# Mutating a helical minibinder against GreA

The binder covers a patch of bacterial transcription elongation factor GreA where aromatic and aliphatic side chains from strands and helices lie beside acidic residues and loops containing alanine and proline.

Target sequence: MEKYFTKEGLEKLKAELNYLRKVKQKEIAQAINKAAAFGDLSENAAYHQAKEELAFLRGRLAELEKIIANAQVIEPHSSDHSVITLGSKIEIEQSGKKEKFQIVLPAEADLAAGKISSQSPLGKALLGKKAGEKIEIDAPKGKICWKIIKVS

Starting binder: SRKEEILEALEEAMEEVAEKFAKDEKERRDIRRFARKLKRRIESGEDPEEVLERAVTLLQLAFGEEAAKILAKILEQ

Backbone model:
């Protein structure tokens, strides 16, 4: 389950939740009521279709409520450059080898450009850390310890 | 040649990574673009072992250990 969001990203999810609750749910409830006006509900295809749509809607509502309740907002590009946030450009080092990355939203990930998803193993390990700290990542050759050299 | 064998193995490995670990078509395209860049670096004369070692590290960091193992097998040959 995704835990970290930009303020903008979280507001989009909240807007979706509000739309589904206040607009879409009412539309489906009205469709159910109109279908029910024909009587025998057990054989009414329009009624059963609307009930299925309501079930999917309620599932999505529950999912959004859970995501939003557990969400932690990360401000992109913090004024404290030593703390890694969404949008931070990071240099890490292992055994004298340096790697440079930018932590981005999953949709913005571009491995060839050094843009690493906040939801990746690296992104999860780095968020909230500071320059000078170390992270440990499982790798094919065993656990690898990376030192955070620079955050900008 | 050995270089050509490495390039073929790289393409096969990266396609497997794209199939098994990409969440959607965008990630598949990103992985394939990365693979093309790796091939160009090796074709341009960079040491294939050094290029692949860094690539294994990047895959580990982006997609985790199991994805990195697929590419790392080339280095065992």
């Amino acid at each position: 389950m995704e835990k970290y969001f930009t303020k903008e990203g979280l507001e989009k999810l909240k807007a979706e939740l509000n739309y589904l609750r206040k607009v879409k749910q009412k539309e489906i409830a009205q469709a159910i009521n109109k279908a029910a006006a024909f009587g025998d509900l057990s054989e009414n295809a329009a009624y059963h279709q609307a009930k299925e749509e309501l079930a999917f809607l309620r599932g999505r509502l529950a999912e959004l409520e859970k995501i939003i309740a557990n969400a932690q907002v990360i401000e992109p590009h913090s004024s404290d450059h030593s703390v890694i946030t969404l949008g931070s450009k990071i240099e890490i080092e292992q055994s004298g080898k340096k790697e440079k990355f930018q932590i981005v939203l999953p949709a913005e990930a571009d491995l060839a450009a050094g843009k690493i998803s906040s939801q990746s193993p690296l992104g999860k390990a780095l968020l909230g850390k500071k320059a000078g700290e170390k992270i440990e990542i499982d790798a094919p050759k065993g656990k690898i310890c990376w030192k955070i050299i620079k955050v900008s | 040649s050995r270089k050509e064998e490495i390039l073929e193995a790289l393409e096969e490995a990266m396609e497997e990574v794209a199939e098994k670990f990409a969440k959607d078509e965008k990630e598949r395209r990103d992985i394939r673009r990365f693979a093309r860049k790796l091939k160009r670096r090796i074709e341009s004369g960079e040491d294939p072992e050094e290029v692949l070692e860094r690539a294994v590290t990047l895959l580990q960091l982006a997609f985790g250990e199991e994805a990195a193992k697929i590419l790392a097998k080339i280095l065992e040959q």

All structures and binding changes here come from a computational model of the interface, not from measurement. Each design mutates the parent, meaning the best binder so far. Residues cited with numbers up to 77 belong to the binder, and those with higher numbers belong to the target.

## Leu58Phe

Is Leu58Phe expected to be affinity-enhancing or affinity-reducing?

Prediction: Reducing. In the parent, Leu58 on helix 3 rests against target Phe101. Phenylalanine is also hydrophobic, yet the model cannot place this design reliably, perhaps because a rigid ring fits the space poorly. The starting binder remains the parent.

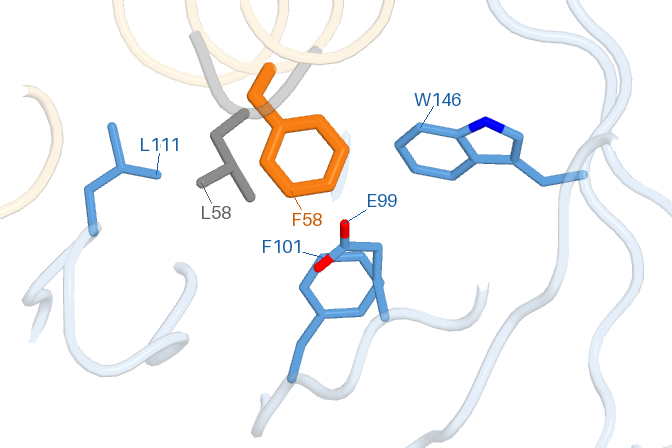
Leu58Phe near target Phe101 and Leu111, with the old side chain gray, the new one orange and target residues blue. In every panel, a dashed line is a polar contact in that particular model; some don't hold up in repeat predictions, and the text doesn't count them.

## Glu65Pro

Up, down, or flat: binding after Glu65Pro?

Prediction: Up, by a large margin. Glu65 on helix 4 lies against target Ala139 and Pro140. Proline keeps both and adds Asp138. Elsewhere, binder Ala62 meets target Leu111, while Gln60 loses its hydrogen bond to the Asp138 backbone. A rigid, uncharged ring plausibly suits this acidic loop better than glutamate does. This design becomes the parent.

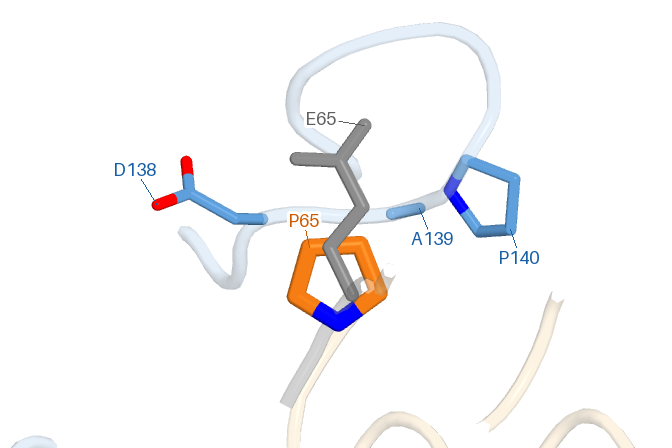
Glu65Pro beside target Asp138, Ala139 and Pro140.

## Arg33Lys

Does the Arg33Lys variant hold on to the target more tightly?

Prediction: Seemingly not; its grip loosens greatly. On helix 2, lysine preserves arginine's salt bridge to target Asp110 and also touches Ala112. However, the Ala62–Leu111 and Pro65–Asp138 contacts disappear, as does the hydrogen bond from Lys26 to target Ala107. These indirect losses may matter, although other contacts form. Arginine stays.

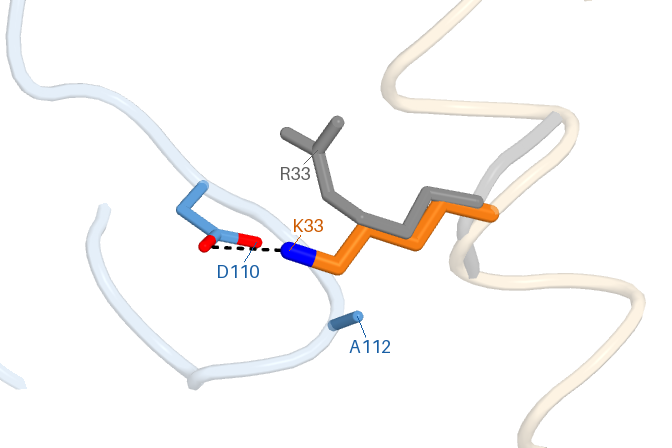
Arg33Lys with target Asp110 and Ala112.

## Gln60Trp

Should Gln60Trp enhance affinity or reduce it?

Prediction: Reduce it sharply. Gln60 on helix 3 sits against target Ala139 and Pro140. With tryptophan, no dependable binding arrangement emerges, which suggests that the indole is too bulky to sit beside this loop. The parent is unchanged.

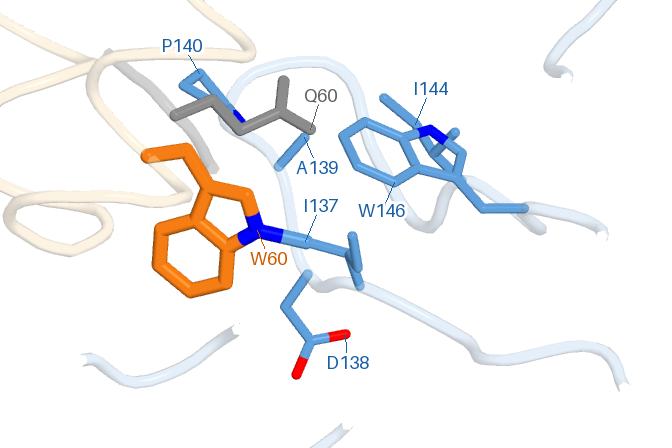
Gln60Trp near target Ile137, Ala139, Pro140 and Trp146.

## Lys69Ile

Does binding go up, go down or stay flat after Lys69Ile?

Prediction: Far down. Lys69 on helix 4 leans on target Pro140. Isoleucine might seem a natural partner for proline, but the binder's placement becomes uncertain. Lysine's reach, flexibility or charge may be needed here, and it is retained.

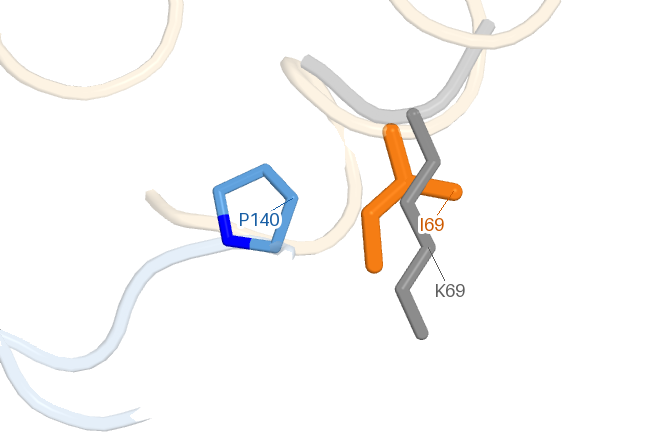
Lys69Ile beside target Pro140.

## Thr57Asn

Does Thr57Asn give the binder a firmer hold?

Prediction: Seemingly not; the hold is much weaker. Thr57 on helix 3 contacts target Trp146, whereas the asparagine design yields no trustworthy complex. Threonine's methyl group probably suits the aromatic surface better than a polar amide does. The mutation is dropped.

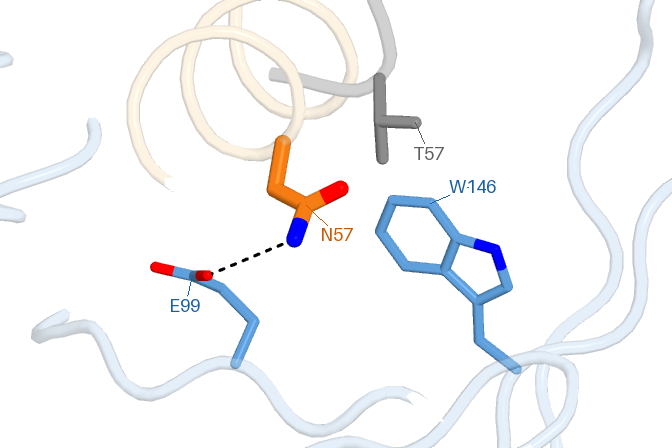
Thr57Asn with target Glu99 and Trp146.

## Ala68Val

Is Ala68Val expected to raise or lower affinity?

Prediction: Lower it greatly. Ala68 on helix 4 meets target Pro140 with only a methyl side chain. The model finds no convincing fit with valine, whose branched side chain may crowd the loop and is generally less suited to a helix. Alanine stays.

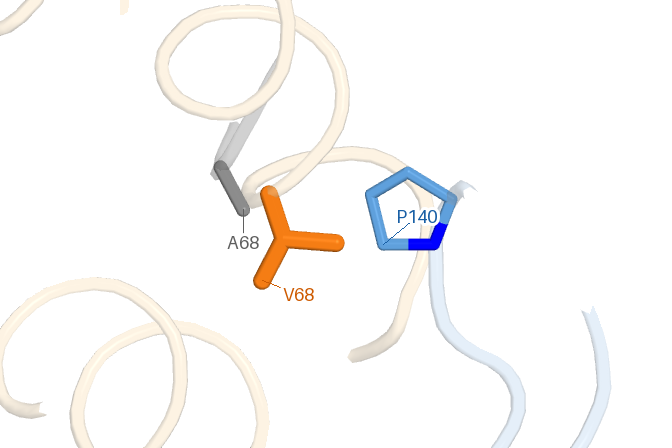
Ala68Val next to target Pro140.

## Arg33Trp

Up, down, or flat: binding after Arg33Trp?

Prediction: Steeply down. The salt bridge to target Asp110 is gone, and tryptophan only grazes Ala112. Binder Lys26 and Lys37 also lose hydrogen bonds to the target backbone. Gains elsewhere, including a salt bridge from Glu53 to target Lys97, apparently cannot compensate. The parent stands.

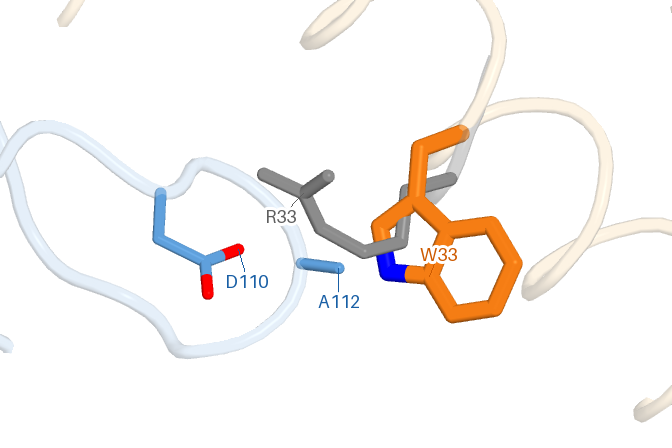
Arg33Trp near target Asp110 and Ala112.

## Leu61Arg

Does the Leu61Arg variant grip the target more tightly?

Prediction: Seemingly not; its grip is far looser. Leu61 on helix 3 nestles among target Phe101, Leu122, Ile137 and Trp146, and its backbone hydrogen-bonds to that of Leu122. Arginine leaves the binding mode unresolved, probably because burying a charge in this hydrophobic pocket is costly. It is not kept.

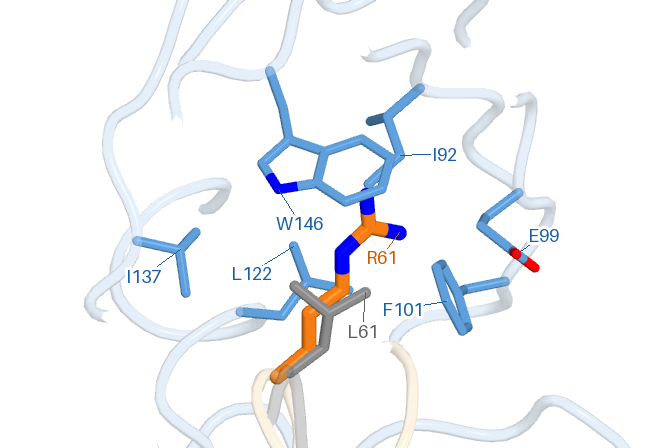
Leu61Arg laid onto the parent's pose, among target Phe101, Leu122, Ile137 and Trp146.

## Leu58Asn

Is Leu58Asn likely to be affinity-enhancing or affinity-reducing?

Prediction: Strongly reducing. In this parent, Leu58 touches both Phe101 and Leu111 of the target. Asparagine offers them a polar amide, and the design cannot be positioned with confidence. Taken with the phenylalanine result, this suggests that both shape and hydrophobicity matter. Leucine remains.

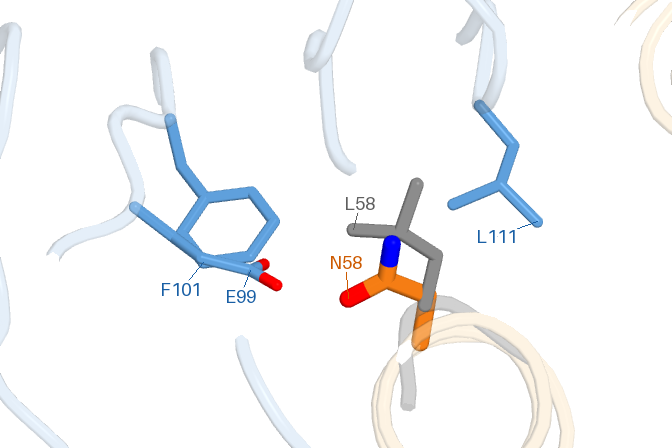
Leu58Asn with target Glu99, Phe101 and Leu111.

## Phe63Trp

Does binding rise, fall or stay level with Phe63Trp?

Prediction: It falls a long way. Phe63 on helix 3 only brushes target Leu111 and Pro121, and tryptophan brushes Leu111 alone. The binder shifts, forming some new contacts but costing Leu61 its Phe101 contact and its backbone hydrogen bond to Leu122. The larger ring may disturb how the helix sits. Phenylalanine stays.

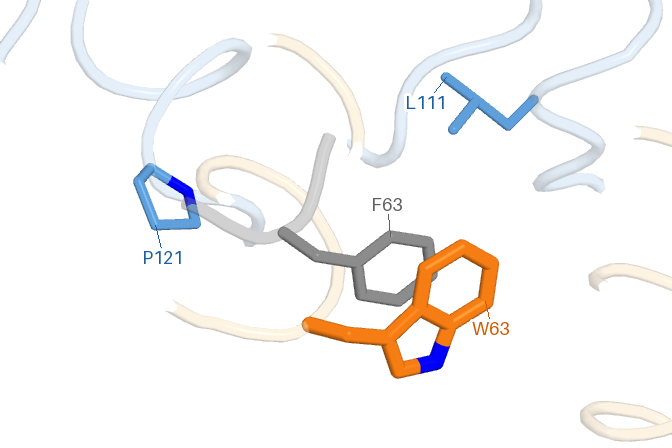
Phe63Trp beside target Leu111 and Pro121.

## Leu61Phe

Does the Leu61Phe variant hold on to the target more tightly?

Prediction: Seemingly yes. Phenylalanine keeps leucine's contacts with target Leu122, Ile137 and Trp146, along with the backbone hydrogen bond. It gives up Phe101 but reaches Ile92 and Glu99. Fuller occupation of the pocket plausibly outweighs the loss of the Leu58–Phe101 and Pro65–Pro140 contacts. Glu65Pro/Leu61Phe becomes the parent.

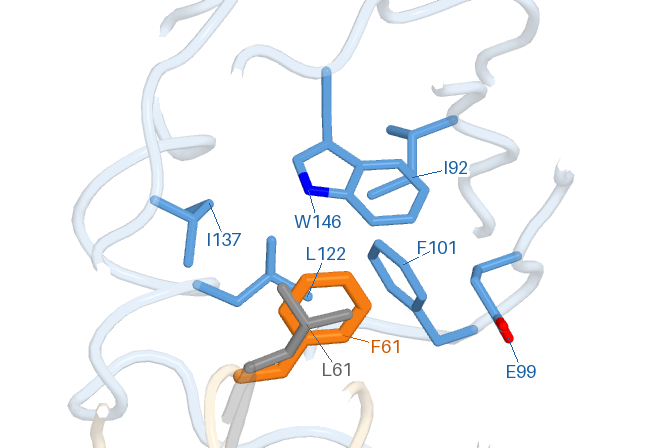
Leu61Phe among target Ile92, Glu99, Phe101, Leu122, Ile137 and Trp146.

## Lys37Val

Is Lys37Val expected to enhance or reduce affinity?

Prediction: Neither. Lys37 on helix 2 touches target Ala112 and hydrogen-bonds to its backbone. Valine keeps only the packing, while binder Asp30 gains a hydrogen bond to the Leu111 backbone. The lysine's bond therefore seems dispensable or replaceable. With no clear gain, the parent is kept.

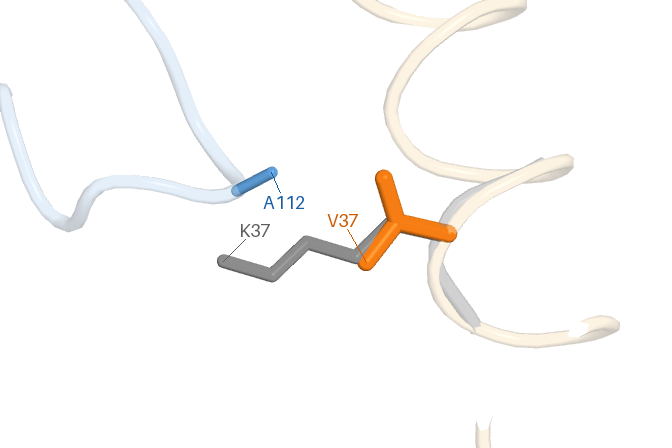
Lys37Val near target Ala112, with the parent laid onto the variant's pose.

## Ala68Val, revisited

Up, down, or flat: binding after Ala68Val in the current parent?

Prediction: Down. This time valine has a defined position against target Pro140, as alanine does. Despite gains elsewhere, binder Leu58 and Ala62 lose Leu111, and Lys37 loses its hydrogen bond. Extra bulk may ease the binder away from that part of the site. Alanine again stays.

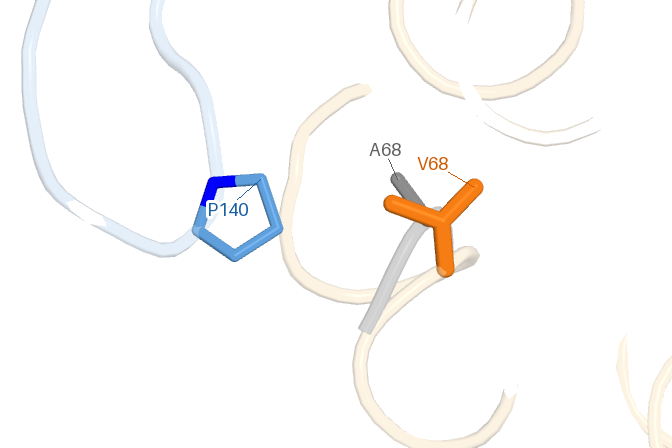
Ala68Val with target Pro140.

## Arg33Lys, revisited

Does Arg33Lys tighten the current parent's grip?

Prediction: Seemingly not; the grip stays similar. Lysine again retains the salt bridge to target Asp110 and adds contact with Ala112, but now the surrounding contacts are undisturbed. Its earlier cost thus appears to depend on the rest of the binder. The mutation is not carried forward.

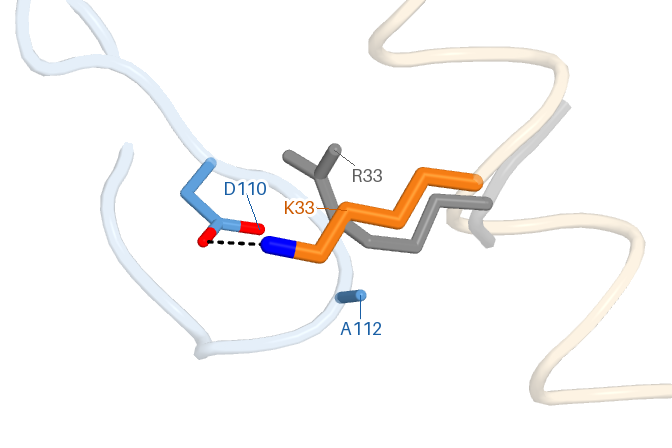
Arg33Lys beside target Asp110 and Ala112.

## Gln60Leu

Should Gln60Leu raise affinity or lower it?

Prediction: Lower it. Gln60 now rests on target Ala139. Leucine keeps that contact and adds Ile137, while binder Ala62 loses Leu111 and Asp30 approaches the like-charged Asp110. The contacts do not clearly explain the decline, though with the tryptophan result it suggests that a slender polar side chain suits this spot. Glutamine remains.

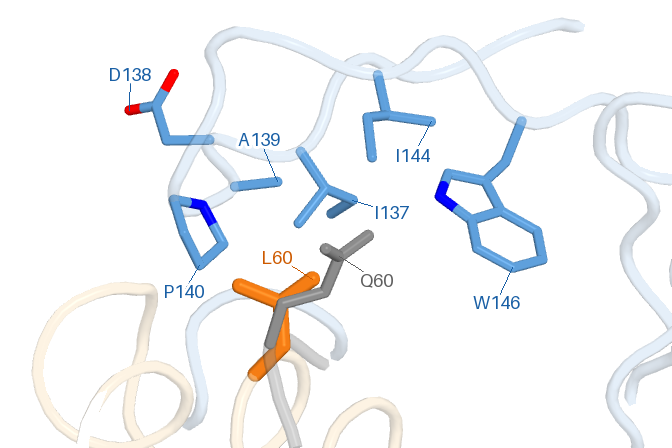
Gln60Leu near target Ile137, Asp138, Ala139 and Pro140.

## Lys37Phe

Is binding up, down, or flat with Lys37Phe?

Prediction: Flat. Like valine, phenylalanine lies against target Ala112 without lysine's hydrogen bond, and binder Leu58 loses its contact with Leu111. Such different side chains give similar results that position 37 appears permissive. The parent is unchanged.

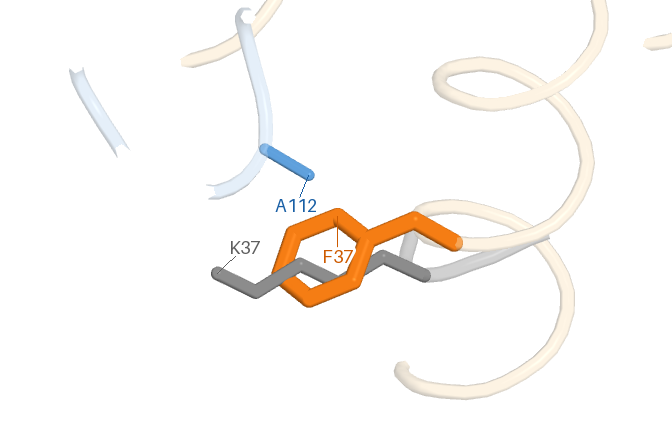
Lys37Phe next to target Ala112.

## Lys26Val

Does the Lys26Val variant hold the target more firmly?

Prediction: Seemingly not; its hold is about the same. Lys26 on helix 2 hydrogen-bonds to the backbone of target Ala107 and Ala109. Valine loses these bonds but still touches Ala107. Binder Lys37 also loses its hydrogen bond, while Asp30 gains one to Leu111. Such bonds may add little where water competes for them. Lysine is kept.

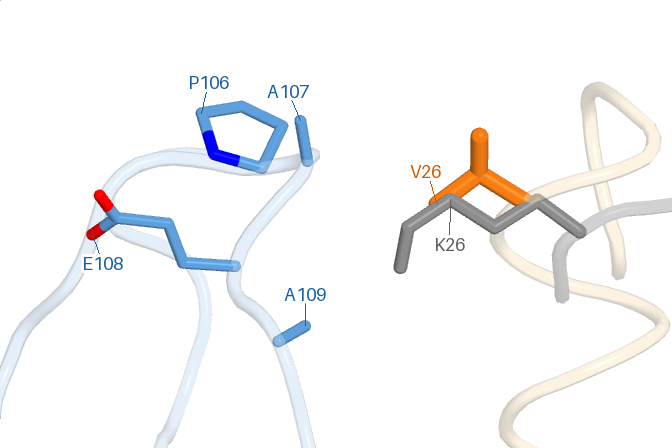
Lys26Val with target Pro106, Ala107, Glu108 and Ala109.

## What this target wants from a binder

The best design overall is Glu65Pro/Leu61Phe. It is predicted to bind far better than the starting binder, and its interface is modelled with confidence.

Final sequence: SRKEEILEALEEAMEEVAEKFAKDEKERRDIRRFARKLKRRIESGEDPEEVLERAVTLLQFAFGPEAAKILAKILEQ

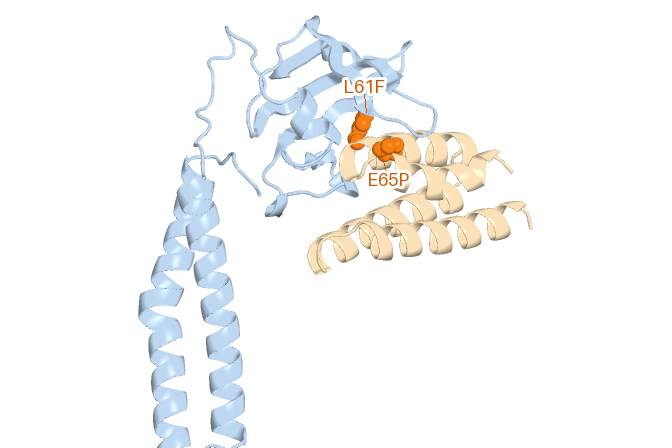
The whole final complex, with the target pale blue, the binder pale orange and the Glu65Pro/Leu61Phe side chains as orange spheres.

The predictions favor a hydrophobic center on binder helix 3. Position 61 does best with phenylalanine among target Ile92, Leu122, Ile137 and Trp146, and poorly with charged arginine. Around it, Thr57 and Leu58 are preferred to asparagine, and Gln60 to leucine. Larger rings at 58, 60 and 63 are disfavored.

Against the target loop from Asp138 to Pro140, the predictions favor proline over glutamate at binder position 65, a small alanine at 68 and lysine at 69. Branched valine at 68 and isoleucine at 69 are best avoided.

On helix 2, they favor a positive charge at 33 facing target Asp110, with arginine the more dependable choice across parents. Binder Phe34 covers Leu111 and Ala112, although no mutation tests its importance. Positions 26 and 37 tolerate the hydrophobic replacements tried, with no predicted gain in binding.